Student: The target is the immunity protein Imm1 from Kribbella solani, or possibly one domain of it. The site spans several strands and their neighbouring loops, and the binder is a nanobody.

Target sequence: MTFTISAYFGSDGYEMPVETEAGVSNFIAHLLAEAKKDADNNLAALYINERPKNERGLPDHEIRVGINPKLSAAALGFTDVDGSFYAQGKRDGDADVPYFSEGHDESFPPDSVVTVELIRKAIMEMLTTGKRATDVNWKSVY

Starting nanobody: QVQLVETGGGLVQPGGSLRLSCTASGFSSRFFFLTWYRQAPGKQRELVAVIRIAIDIANYTDSVRGRFTISRDNTKNMVYLQMNSLKPEDTAVYYCNVGRSSSWGQGTQVTVSS

In silico complex, binder last:
Amino acid sequence: MTFTISAYFGSDGYEMPVETEAGVSNFIAHLLAEAKKDADNNLAALYINERPKNERGLPDHEIRVGINPKLSAAALGFTDVDGSFYAQGKRDGDADVPYFSEGHDESFPPDSVVTVELIRKAIMEMLTTGKRATDVNWKSVY
Amino acid sequence: QVQLVETGGGLVQPGGSLRLSCTASGFSSRFFFLTWYRQAPGKQRELVAVIRIAIDIANYTDSVRGRFTISRDNTKNMVYLQMNSLKPEDTAVYYCNVGRSSSWGQGTQVTVSS
């Protein structure tokens, strides 16, 4: 892997390094475990550390991963200066699919349900390229 | 509990400008997002603009892109929506939110009419 990722959960600011295939597996297992304990903590934000920072010293992108076991759902999002995107997957009715992080939640479009394996592969690609994964059917959220 | 107070609405002619303000208290997350929504009579509340706090990047619904600008101040407890080139279809009650809070303020009415 040529790049590294920092993953953040909830509002407490815990950082989990995601640098290897085993690290990706640990991240997914941790997020799923948090989701089973408390529905308010099944959404994470991830950042590729080696990408350039903006003028304010902040990342130029944001990866969002949600796993909602109650709805048998998972989601993958990517935001940068080009827009806010989600990985298109299976449609789950007409309603947005919710994910939660300690009282702050995000909903994804109804056709956003992907597999955990798609999410794993996408993160592995981004660890290699430092760019938005290409083996994903991205749609604009807005 | 999150408390939201929207101000800055009013009556304006087409082509005019308004700046909406939002004071949000009772939240502490800094790596999620701040949003503006609007709701016209008889319609569902719709997203207008979002700013992702950790990256300071804004996204907009197509109907307002290029005309509206979402921002926040250095204190992270004030959110603004600068609305330029206003049109009659922008008439709505405007609401801010922190993430996807289930708590909503009273909103601020924007009316665009000649």

How do they meet?

Tutor: Mainly through the binder's CDR1 and CDR2 loops, with help from CDR3 and the framework. Numbering is sequential along each chain. None of these binders has been made or tested; structures and outcomes alike are computed.

Student: What does I53L/D56G do in the first trial?

Tutor: Computed binding goes down sharply. Binder Asp56 in CDR2 forms a salt bridge with target Arg56, which glycine cannot do, while binder Ile53 has no steady partner. The lost charge may matter, but the variant has no reliable pose to show it.

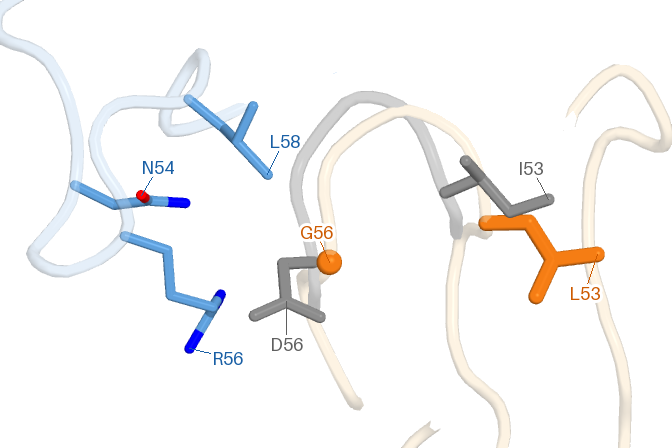
I53L/D56G near target Asn54, Arg56 and Leu58, with old side chains gray, new ones orange and target residues blue. These views use one predicted model apiece and draw its polar contacts as dashes; the text goes by what most predictions agree on, which may be fewer bonds.

Student: And F31L/I57A?

Tutor: It is predicted to be very harmful. Binder Phe31 in CDR1 rests on target Gly10 and Ala45, and binder Ile57 in CDR2 on target Asp60, Asp80 and Val81. Smaller side chains probably cover less surface, though the variant's placement is uncertain.

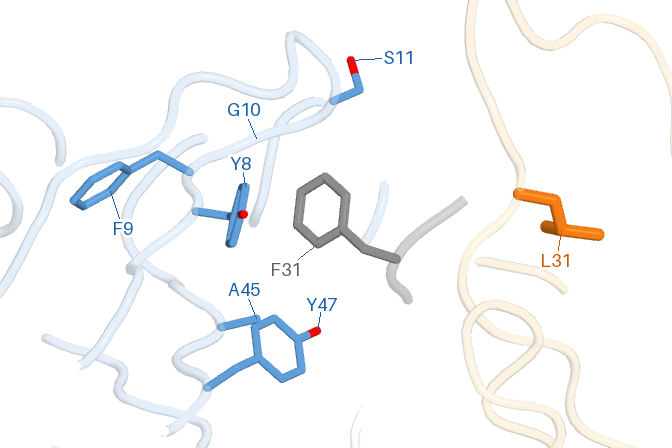
F31L laid onto the earlier pose, near target Gly10 and Ala45.

Student: What about A54V alone?

Tutor: The modelled interaction gets weaker. Binder Ala54 in CDR2 only grazes target Tyr47, Leu58, Pro59 and Glu62. Branched valine may not fit there, but no dependable pose confirms that.

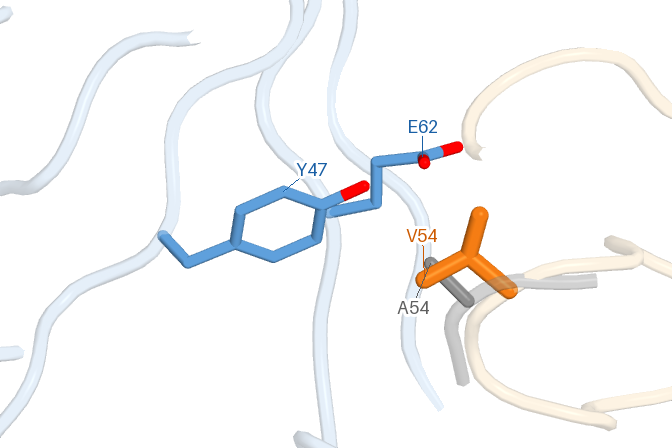
A54V beside target Tyr47 and Glu62.

Student: How does D56S/G99S fare?

Tutor: It is expected to reduce affinity greatly. Serine cannot replace the salt bridge to target Arg56, and binder Gly99 in CDR3 has no steady contact to lose. With the pose again unresolved, either replacement could be responsible.

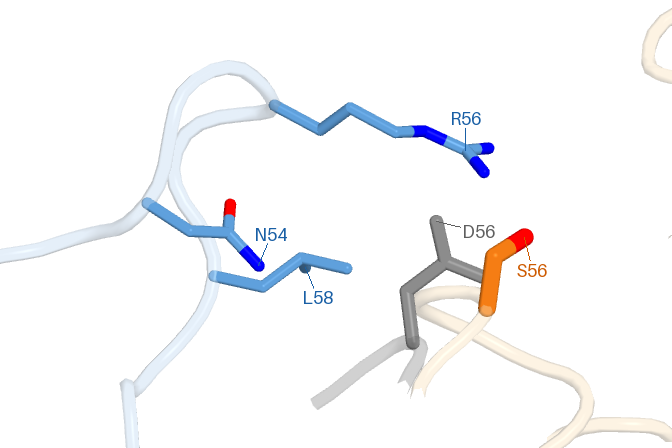
D56S laid onto the earlier pose, near target Arg56.

Student: What happens with F31Y/F32G/D56E?

Tutor: The modelled interface improves greatly, and this becomes the baseline. Binder Tyr31 lies against target Tyr8, Ala45 and Tyr47. The longer Glu56 keeps the salt bridge and reaches target Leu58. Binder Phe27 takes over target His104 from the removed Phe32 ring, while binder Ser29 and the Arg30 backbone hydrogen-bond to target Glu102. Glycine may let CDR1 resettle, but the three replacements share the credit.

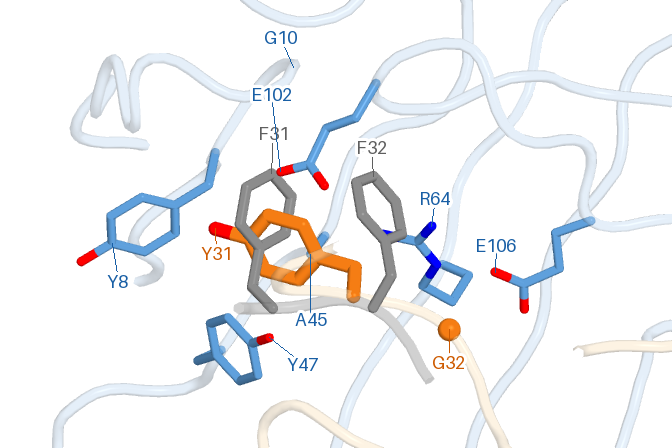
F31Y/F32G among target Tyr8, Ala45, Tyr47 and Glu102.

Student: And S28T/L34F on that baseline?

Tutor: Computed binding goes up, so both CDR1 replacements are kept. Where Ser28 only brushes target His104, Thr28 hydrogen-bonds to it through both backbone and side chain. Binder position 34 makes no steady contact either way, but phenylalanine could support the loop from within.

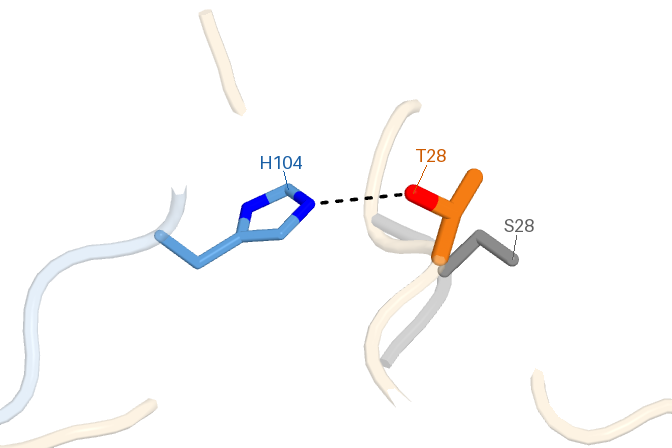
S28T beside target His104.

Student: What comes of R30Y/V50G/N59T?

Tutor: The modelled interface deteriorates badly, and the binder sits differently. Binder Arg30's salt bridge to target Glu102 disappears, with Tyr30 lying instead by target Tyr47, Lys53 and Pro59. Binder positions 50 and 59 leave target Tyr142 for the His104 area. Such a broad shift cannot be pinned on one replacement.

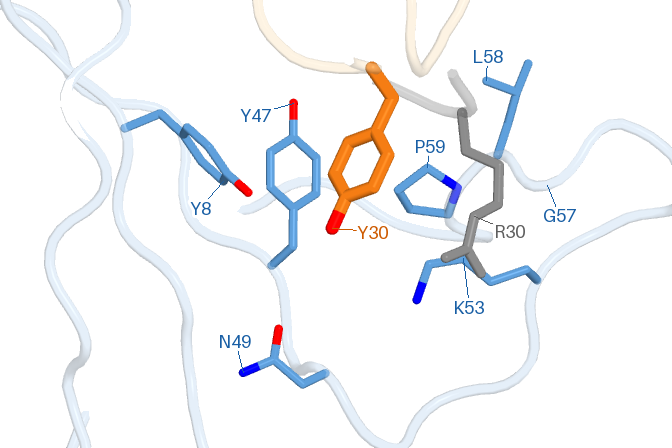
R30Y near target Tyr47, Lys53 and Pro59, with the old binder laid onto the new pose.

Student: How about T28D/Y31K/G32A?

Tutor: This trial is predicted to be very harmful. Neither Asp28 nor Lys31 finds a steady partner, and binder Ser29 and Arg30 lose their bonds to target Glu102. The new charges may suit this patch poorly, or alanine may restrict the loop.

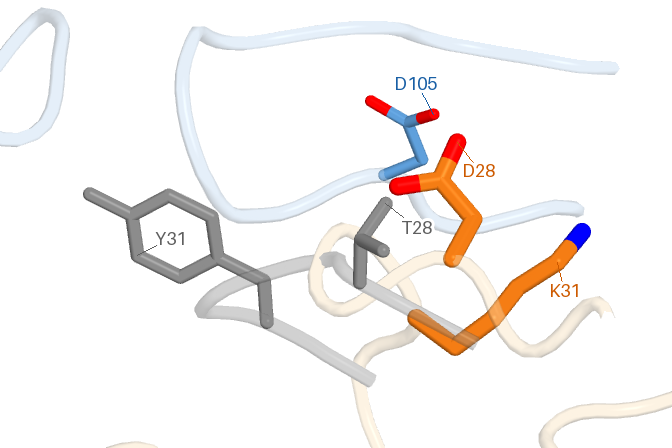
T28D/Y31K with target Asp105, the old binder laid onto the new pose.

Student: What does V50L do?

Tutor: It is expected to enhance affinity, and it joins the baseline. Val50 in CDR2 leans on target Tyr142, whereas Leu50 hydrogen-bonds to it through the backbone. Binder Leu47, Thr61 and Arg100 gain contacts with target Val141, Tyr142 and Asp96, respectively. The longer side chain seems to adjust how the whole binder sits.

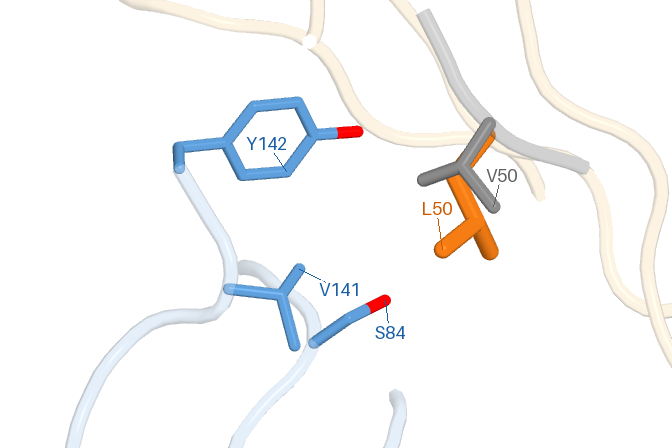
V50L near target Ser84, Val141 and Tyr142.

Student: And F27S?

Tutor: The modelled interaction gets much weaker. Serine loses the ring's contact with target His104, and the hydrogen bonds from binder Thr28 and Ser29 go too. Phe27 therefore appears to hold this stretch of CDR1 in place.

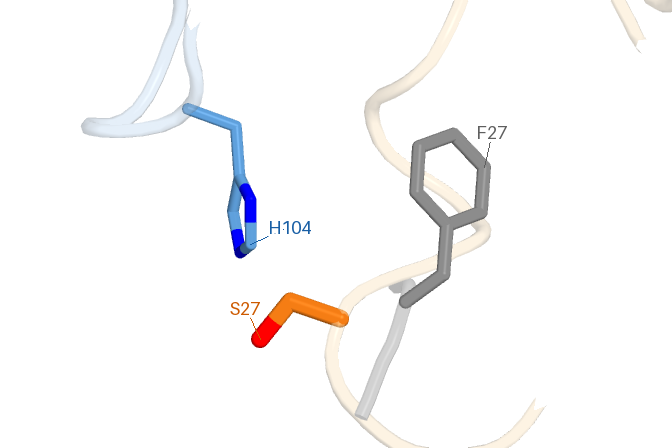
F27S beside target His104.

Student: What is the outcome of S29F/F33I?

Tutor: Computed binding goes down steeply. Phe29 still touches target His104 but has no hydroxyl for target Glu102, and Ile33 scarcely reaches target Glu106, where Phe33 rests. Binder Thr28 also loses its hydrogen bonds, suggesting a disturbed loop.

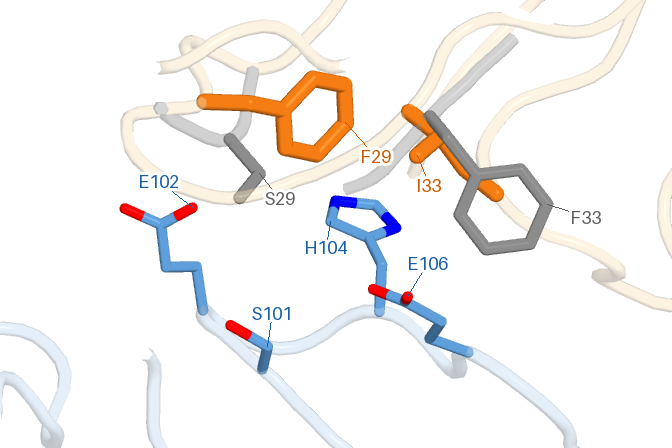
S29F/F33I near target Glu102, His104 and Glu106.

Student: And S29P/Y31K/E56L?

Tutor: Affinity is expected to fall greatly. Pro29 cannot offer serine's hydrogen bond, and Leu56 touches target Arg56 without pairing with its charge. The backbones of binder Arg30 and Lys31 now bond to target His104, apparently too little to offset these losses and that of binder Thr28's bonds.

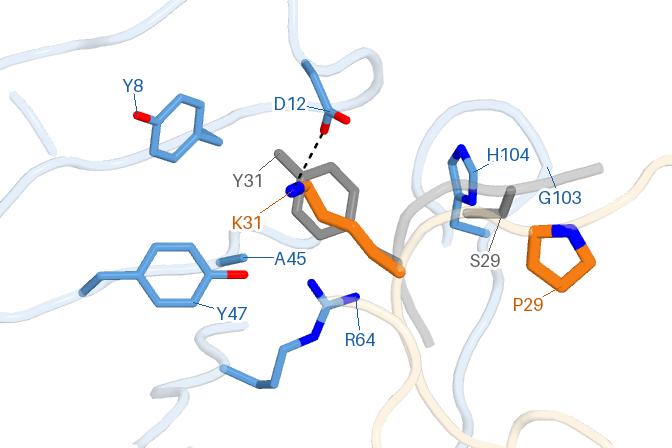
S29P/Y31K near target Tyr8, Ala45 and His104.

Student: What about R30N?

Tutor: It is predicted to be harmless but no clear gain, so the baseline keeps arginine. Asn30 loses the salt bridge to target Glu102 yet retains the backbone hydrogen bond. The charge at this position thus seems dispensable.

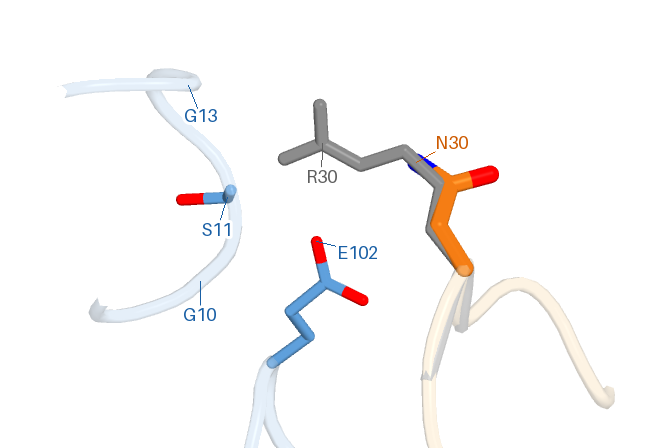
R30N near target Ser11 and Glu102.

Student: How does Y31E/R52K/I57Y turn out?

Tutor: The modelled interface deteriorates severely. Binder Arg52 in CDR2 bridges target Glu62 and Glu106, but lysine pairs only with Glu62. Glu31 loses tyrosine's contact with target Glu102, perhaps through repulsion, and bulky Tyr57 shifts to target Thr79, Gly83 and Ser84. Any of these could contribute.

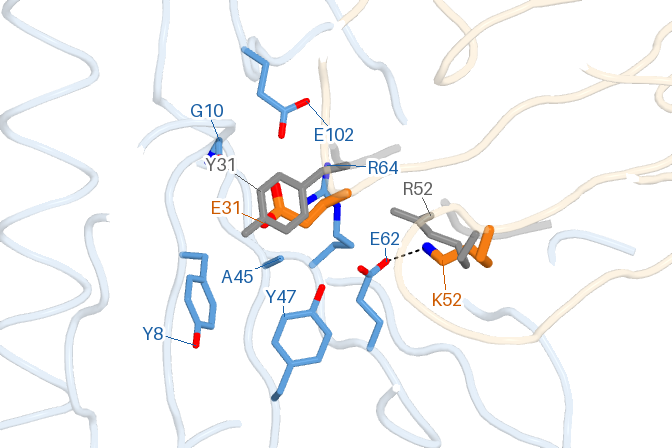
Y31E/R52K near target Ala45, Glu62 and Glu102.

Student: What of F27L/L50I/I55V?

Tutor: Computed binding goes far down, although all three stay hydrophobic. Leu27 still touches target His104, but binder Thr28 and Ser29 lose their hydrogen bonds, as with serine at 27. Ile50 lacks the backbone bond to target Tyr142, and the shorter Val55 in CDR2 misses target His61. Shape evidently matters too.

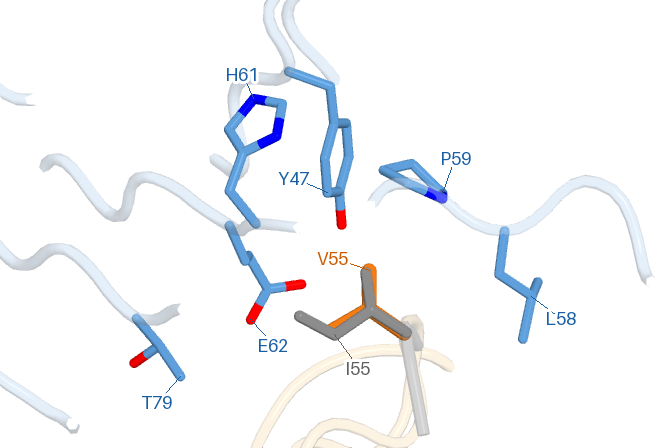
I55V among target Tyr47, Pro59, His61 and Glu62.

Student: And T28R/I55L/R100G?

Tutor: The modelled interaction gets far weaker. Arg28 keeps only the backbone bond to target His104, and Leu55 loses target Tyr47. In CDR3, glycine gives up Arg100's salt bridge to target Asp96 and most of its contact along target Ser107 to Pro109. The separate costs are unknown.

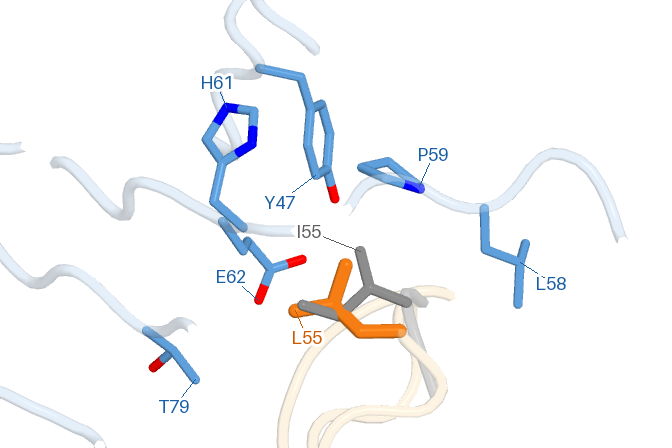
I55L among target Tyr47, Pro59, His61 and Glu62.

Student: Which design is best overall?

Tutor: The one carrying S28T/F31Y/F32G/L34F/V50L/D56E. It has a confidently modelled interface and far stronger predicted binding than the start.

Its sequence: QVQLVETGGGLVQPGGSLRLSCTASGFTSRYGFFTWYRQAPGKQRELVALIRIAIEIANYTDSVRGRFTISRDNTKNMVYLQMNSLKPEDTAVYYCNVGRSSSWGQGTQVTVSS

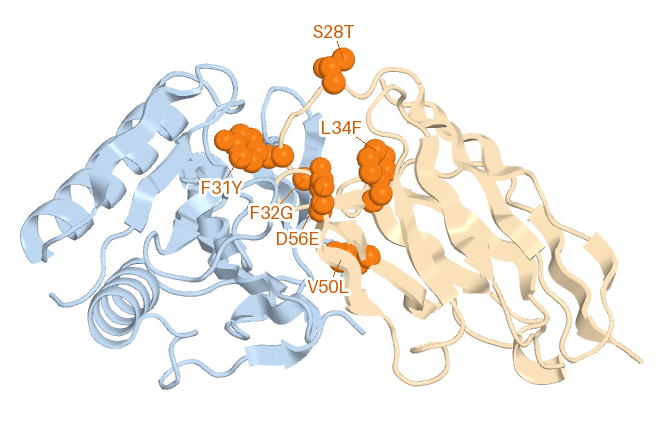
The final complex, with the target pale blue, the binder pale orange and side chains that differ from the start as orange spheres.

Student: What does this target want from a binder?

Tutor: The predictions favor a CDR1 fitted to target Glu102 and His104: phenylalanine at 27, small hydroxyl side chains at 28 and 29, tyrosine at 31 and glycine at 32. Position 30 accepts arginine or asparagine.

In CDR2 they favor leucine at 50 and asparagine at 59 beside target Tyr142, a small alanine at 54, and isoleucines at 55 and 57. They also favor matched charges: binder Arg52 with target Glu62 and Glu106, an acid at binder 56 with target Arg56, and binder Arg100 with target Asp96.

They disfavor removing the ring at 27, enlarging 54, putting a charge at 28 or 31, or breaking those charge pairs. Only positions 27, 30, 50 and 54 are changed alone, so the other preferences are less certain.